The target was the LPS-assembly lipoprotein from Hyphomicrobiales.

Target sequence: MALAVALAAAAMAGGCLQPLYAENTRSITGGSIKDTLKEVEIPEIKGLIGHYLRNELVFELDGGAEADRARRLKFNANISESIEVVTVDYANGRADSAILIATATWTLTETGSGTIVSKGTNVVRAPYERSSQRFATVRAARDAQIRAAKNLATLIRGQMAADLVAG

Starting minibinder: NHHHEELEEEIKEMLELFRELYEEMAEEAEEHDMSEEAREELEEYGEMLEIFEEDGTSEEEFEEFEDEFEKFADKYDKELEEKEKKKQ

This is the structural model for those sequences.
């Protein structure tokens, strides 16, 4: 019973806002927000987390539909990372977990004019576990970077969509 | 093309990470007096990193290097733990 309720709540929270927002709202370019987001060029973003963020944004904005469109908007971002180590209360006091904190500072500009049409700063946190075997920690930190990039992409797309509304 | 360029960028970022790991291990080797075998093997990985950084590498060659470096690092970390226990 509790599991079924939790699944239903998750499904409802995940789906209720997106369709109405994307299809009926007119963008500053005159078309739909969804069509306008496909016109965003996403250049290389420094760092491995920037690589993952770029890939997620390409997927979320363009959906892989039309790679060769003219790009009227250009995305730029800088990402900073920090690590917060959490000490676990065990006999030897070793830190067993960490939190990756990723901050993206970004702009969306109109290609010809250079006018900023959207901008923001987003912060995400992604926990991971540490190990005395350094590559286990490397793999866990990489997974955290990927999770952080996915969360950043979702937040950035949402703000872009809101800022692109005509009016 | 974009797919090829994205793979090259990821490999460059991974090489920077591996360079940092190598430098940490080299410092640990001196601080904890790691075995001659560990030092020699570590030096070989340092030489391979230099080659990849200067000449580039293929995706297949890099993946094989990554797998071997990970296996070495696991072995290295076990010795390091033993050396740290003896200091305490």
């Amino acid at each position: 019973m509790a599991l079924a309720v939790a699944l239903a709540a998750a499904a409802m929270a995940g789906g209720c806002l997106q369709p109405l927002y994307a299809e009926n709202t007119r963008s500053i370019t005159g078309g739909s927000i969804k069509d306008t987001l496909k016109e965003v060029e996403i250049p290389e973003i420094k760092g491995l987390i920037g690589h993952y963020l770029r890939n997620e944004l390409v997927f979320e904005l363009d959906g892989g539909a039309e790679a060769d469109r003219a790009r009227r908007l250009k995305f730029n971002a800088n990402i900073s990372e920090s690590i917060e180590v959490v000490t676990v209360d065990y006999a030897n006091g070793r830190a067993d977990s960490a939190i990756l904190i990723a901050t993206a500072t970004w702009t969306l500009t109109e290609t010809g004019s250079g006018t900023i049409v959207s901008k923001g700063t987003n912060v995400v946190r992604a926990p991971y576990e540490r190990s005395s075997q350094r590559f286990a920690t490397v793999r866990a930190a990489r997974d955290a970077q990927i999770r952080a990039a996915k969360n950043l992409a979702t937040l950035i797309r949402g703000q872009m969509a809101a800022d692109l509304v005509a009016g | 093309n974009h797919h090829h360029e994205e793979l090259e960028e990821e490999i460059k970022e991974m090489l920077e990470l591996f360079r940092e790991l190598y430098e940490e291990m080299a410092e640990e080797a001196e601080e904890h007096d790691m075995s001659e075998e560990a030092r020699e093997e570590l030096e070989e990985y340092g030489e391979m990193l230099e080659i990849f950084e200067e000449d580039g590498t293929s995706e297949e060659e890099f993946e094989e290097f990554e797998d071997e470096f990970e296996k070495f690092a696991d072995k290295y970390d076990k010795e390091l733990e033993e050396k740290e226990k003896k200091k305490q």

All structures and effects on binding were computed predictions, not measurements.

The first mutant was E70->D/E81->N, in binder helix 3. E70 had rested on target F135 and formed a salt bridge with target R139, while E81 had hydrogen-bonded to target S132. Following these edits, the complex showed impaired predicted binding, and the starting design remained the parent. The mutant could not be placed reliably on the target. The shorter side chains may have fallen short of their partners, though neither edit was tested alone.

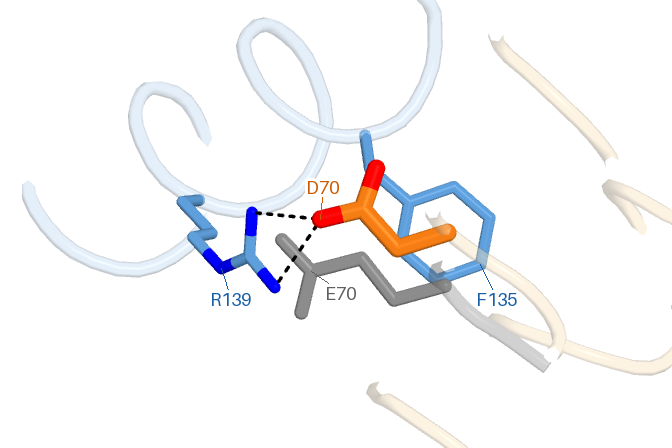
Binder edit E70->D beside target F135 and R139, with the old side chain gray, the new one orange and target residues blue. Throughout, dashed lines are the polar contacts of just the one model drawn; the text counts only contacts that most of the models share.

In E13->L/E81->H, binder E13 of helix 1 had lain against target G47 and L48, hydrogen-bonding to the G47 backbone, and binder E81 had bonded to target S132. With this pair, modelled binding rose, and the mutant became the parent. L13 covered target G47, L48 and H51, binder E10 gained a hydrogen bond to target Y52, and H81 made no consistent contact. Leucine plausibly suited this largely nonpolar patch better than a carboxylate, although the gain belonged to the pair.

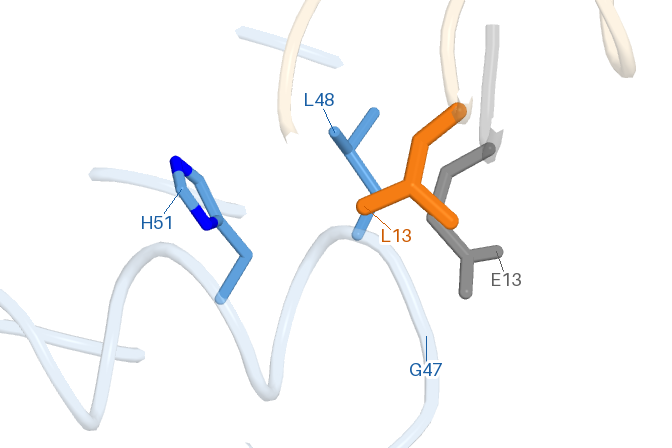
Binder edit E13->L beside target G47, L48 and H51.

F18->R/E66->S changed two binder residues that touched target F135, with E66 also forming a salt bridge to target R139. Against the parent, the predicted advantage lay heavily with the parent, which was kept. No dependable bound arrangement emerged. Losing an aromatic contact and a salt bridge, while adding positive charge near the target's arginines, probably accounted for this.

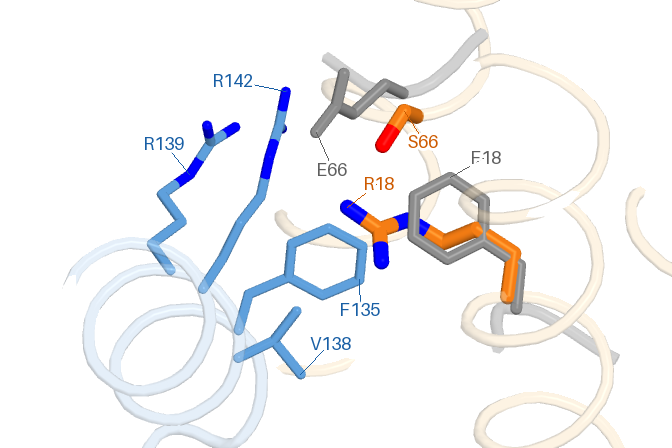
Binder edits F18->R/E66->S, overlaid on the parent's pose, with target F135, V138, R139 and R142.

H2->N/H4->E altered the binder's N-terminus, where H2 had hydrogen-bonded to target R54 and touched target E66, and H4 had no regular partner. After these edits, the complex showed essentially unchanged predicted binding, and the parent stayed. N2 only grazed target E66 and E4 found no partner, suggesting that the H2 contacts had contributed little.

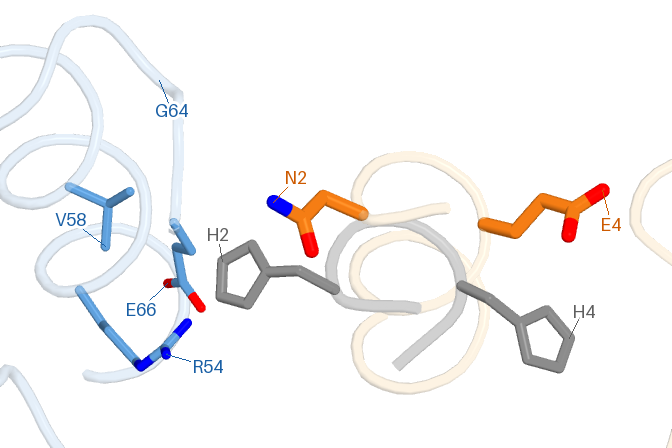
Binder edits H2->N/H4->E with target R54, V58, G64 and E66.

In E6->N/K78->D, binder E6 had only brushed target H51, R54 and N55, as binder K78 had brushed target Q133. When these were tried, computed binding rose, and both were carried forward. N6 hydrogen-bonded to target N55, while D78 remained marginal. The short amide's new bond was a plausible cause, but removing a positive charge near the target's basic patch may also have helped.

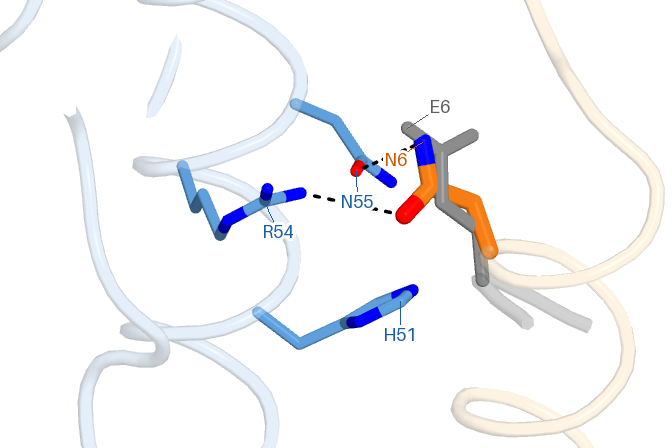
Binder edit E6->N beside target H51, R54 and N55.

D77->N/D78->Q replaced neighbouring binder acids with amides. D77 had contacted target Q133 and held target R134 through both a salt bridge and a hydrogen bond to its backbone, whereas D78 had skimmed Q133. The predicted comparison favored the parent by a wide margin, and the edits were dropped. The mutant's placement was uncertain. Losing the charge of D77 seemed the likelier cause, given its closer engagement.

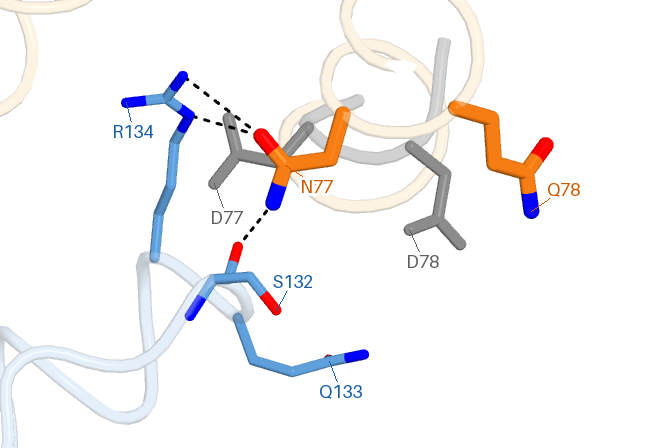
Binder edits D77->N/D78->Q with target S132, Q133 and R134.

N6->F/L21->F put aromatic rings on binder helix 1, where N6 had bonded to target N55 and L21 had sat against target F135 and V138. Following the edits, the complex showed greatly impaired predicted binding, so the parent stood. F6 reached target H51, N55 and V58, F21 added target R134, and binder E70 gained target A136. However, binder E10, M14 and M25 lost their packing against target H51, L48 and R134, respectively. The bulky rings may have shifted the helix out of its seat.

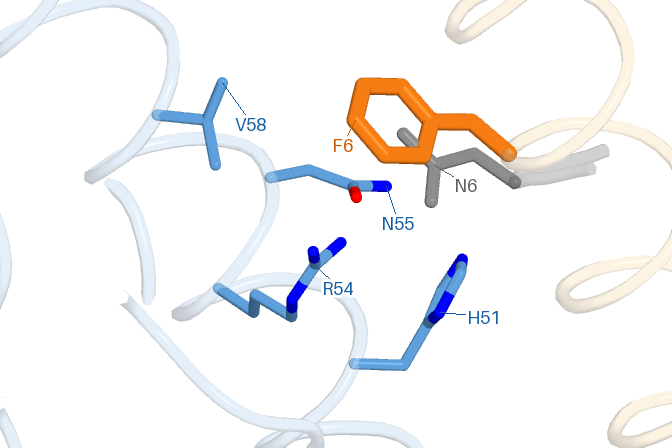
Binder edit N6->F beside target H51, R54, N55 and V58.

In E24->Q/E66->D, binder E24 had formed a salt bridge with target R134, and binder E66 had touched target F135 while pairing with R139 and R142. With these edits, modelled binding held about steady, and the parent was retained. Q24 hydrogen-bonded to target R134, and D66 kept only the bridge to target R139. Nearby binder acids, such as E28, E70 and D77, perhaps cushioned the losses.

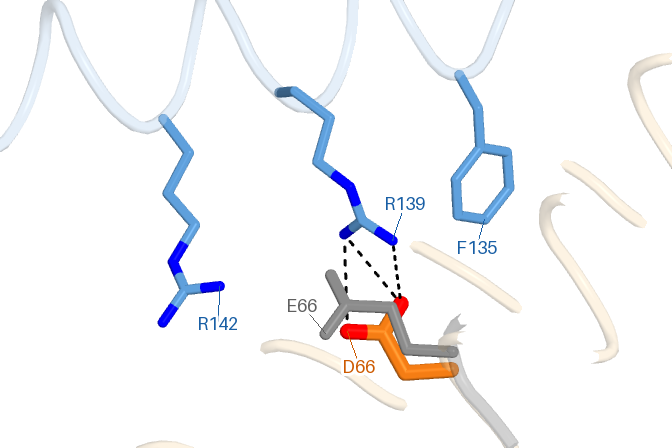
Binder edit E66->D beside target F135, R139 and R142.

F18->I/L21->I changed binder residues that lay against target F135, with L21 also reaching target V138. Between mutant and parent, the computed advantage went to the parent, which stayed. I21 kept those contacts and added target R134, and binder N6 gained a bond to target H51, but I18 lost touch with the target. Binder E10, M14 and E66 also lost packing against target Y52, L48 and F135, respectively. Beta-branched isoleucines probably reproduced the original shape poorly, despite being hydrophobic.

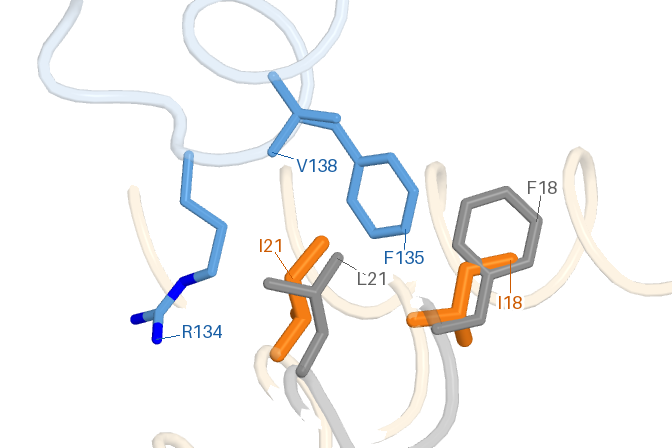
Binder edits F18->I/L21->I with target R134, F135 and V138.

N6->D/L13->F/E24->R/M25->R spanned binder helix 1. N6 had bonded to target N55, L13 had covered target G47, L48 and H51, and E24 and M25 had engaged target R134. After these edits, the complex showed severely impaired predicted binding, and none was kept. No trustworthy pose was available to inspect. Repulsion between the new arginines and target R134 was a reasonable suspect, but the effect of F13 could not be separated.

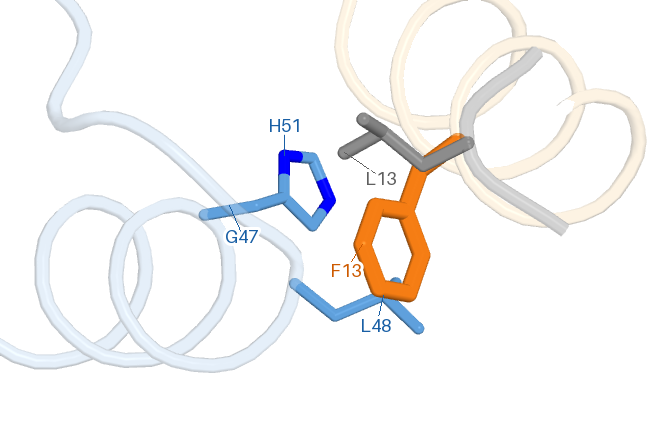
Binder edit L13->F, overlaid on the parent's pose, with target G47, L48 and H51.

E9->D/E10->D/E24->R/E66->K replaced binder glutamates. E9 had touched target H51 near the like-charged target E44, and E10 had engaged target H51, Y52 and R142. Binder E24 had paired with target R134, and binder E66 with target R139 and R142. With this set, modelled binding dropped sharply, leaving the parent in place. The mutant had no well-defined position on the target. The charge reversals likely turned attraction into repulsion, and shortening E10 may have added to the cost.

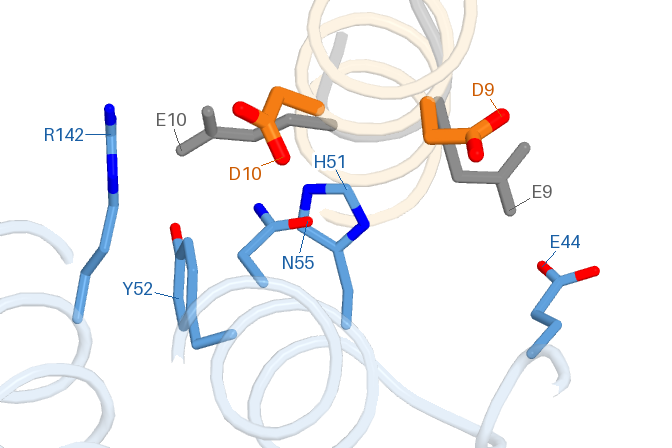
Binder edits E9->D/E10->D, overlaid on the parent's pose, with target E44, H51, Y52, N55 and R142.

In M14->I/D74->N, binder M14 had leaned on target L48 and R142, and binder D74 had touched target Q133, with a backbone hydrogen bond between them. Against the parent, the predicted advantage went to the mutant, which replaced it. I14 kept the same partners, N74 touched Q133 without that bond, and binder N6 gained a hydrogen bond to target H51. These small contact changes did not clearly explain the gain.

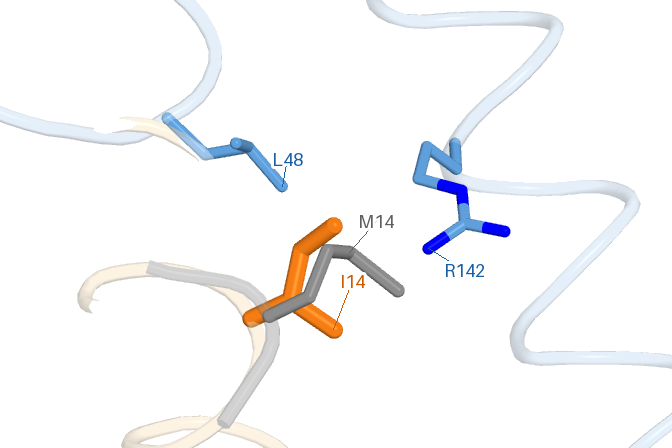
Binder edit M14->I beside target L48 and R142.

L17->Q/L80->Y replaced binder leucines that had only grazed target V138 and R134, respectively. Following the edits, the complex showed much the same predicted binding, and the parent was kept. Q17 lightly touched target L48, V138, R142 and Q145, Y80 stayed marginal, and binder N6 lost its backbone hydrogen bond with target H51. Both positions appeared tolerant, probably because neither pressed closely on the target.

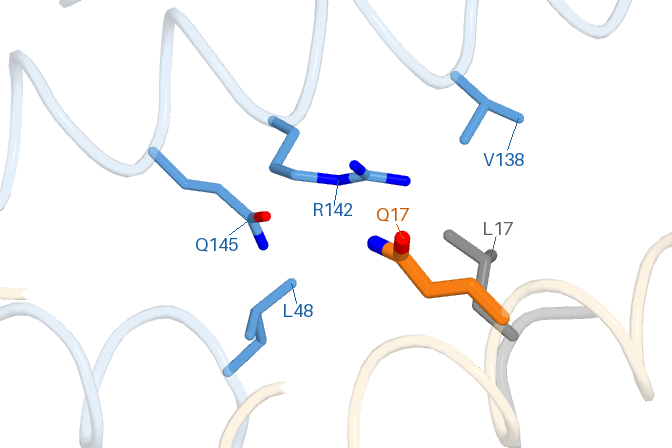
Binder edit L17->Q beside target L48, V138, R142 and Q145.

In N6->D/E9->Q/E66->D/E70->L, binder N6 and E9 had contacted target H51. Binder E66 and E70 had both touched target F135 and paired with R139, the former also with R142. When these were tried, computed binding fell steeply, and the parent stayed. D6 gained a salt bridge to target R54, Q9 still touched H51, and D66 kept its bridges but left F135. L70 retained only target F135, and binder L21 lost target V138. Since E66->D had been tolerated earlier, suspicion fell on the lost E70 salt bridge, although N6->D had also appeared in another much weaker prediction.

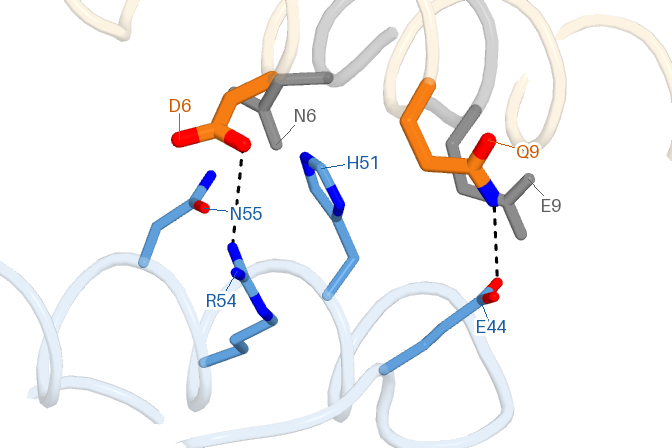
Binder edits N6->D/E9->Q with target E44, H51, R54 and N55.

K71->E/A73->S lay in binder helix 3, where K71 had no lasting contact and A73 sat against target F135. Mutant against parent was roughly a predicted tie, so the parent remained. E71 found no partner, and S73 still met F135, presumably because serine was small enough to fit the same space.

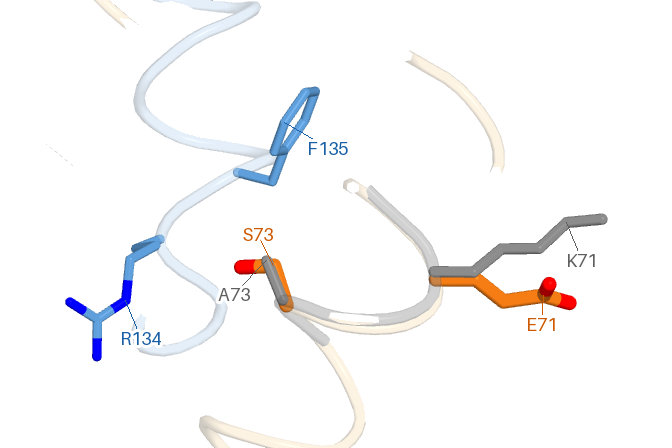
Binder edits K71->E/A73->S with target R134 and F135.

In H2->N/E9->L/R19->F/L49->I, only binder E9 had a regular contact, lying on target H51 close to target E44. Following these edits, the complex showed improved predicted binding, and the mutant became the parent. L9 rested against both E44 and H51, N2 brushed target E66, and F19 and I49 made no persistent target contact. Exchanging like-charge repulsion for nonpolar packing at binder position 9 was the simplest explanation, though that edit was not isolated.

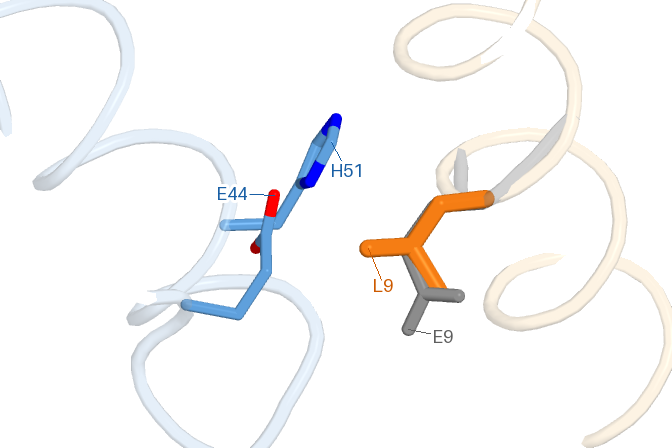
Binder edit E9->L beside target E44 and H51.

That mutant was the best design overall, with a confidently modelled interface and far better predicted binding than the start. It carried H2->N/E6->N/E9->L/E13->L/M14->I/R19->F/L49->I/D74->N/K78->D/E81->H. In this complex, binder D78 hydrogen-bonded to target Q133, and binder H81 to the backbone of target S132.

Final sequence: NNHHENLELEIKLILELFFELYEEMAEEAEEHDMSEEAREELEEYGEMIEIFEEDGTSEEEFEEFEDEFEKFANKYDDELHEKEKKKQ

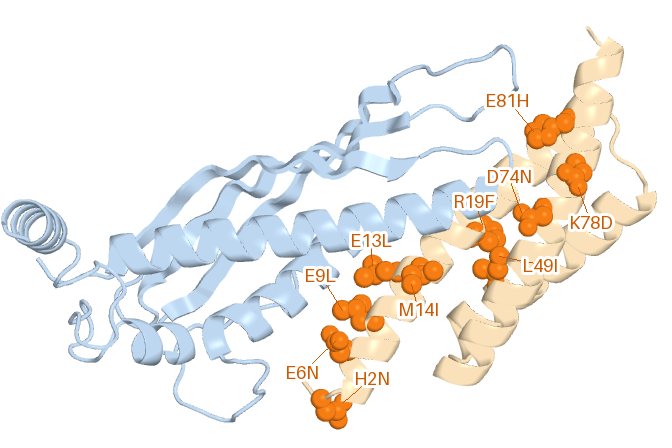
The whole final complex, with the target pale blue, the binder pale orange and side chains that differ from the start as orange spheres.

The predictions favored a binder that matched two patches, though every lesson came from combined edits. Around target G47, L48, H51 and Y52, they favored aliphatic side chains at binder positions 9, 13 and 14, a small neutral amide at 6, and glutamate at 10 to hydrogen-bond with Y52. Around target F135, they favored a snug pocket of binder F18, L21 and F69, with a small residue at 73. Acids rimmed that pocket: binder E24, E28 and D77 faced target R134, while binder E66, D67 and E70 faced target R139, with E66 also reaching R142.

Glutamine at binder position 24 and aspartate at 66 were tolerated together, and positions 4, 17, 71 and 80 appeared permissive. The predictions argued against positive charges facing the target's arginines, shortening or neutralizing binder E70, neutralizing binder D77 and D78, adding rings at 6 and 21, and reshaping the F18 and L21 pair that cradled target F135.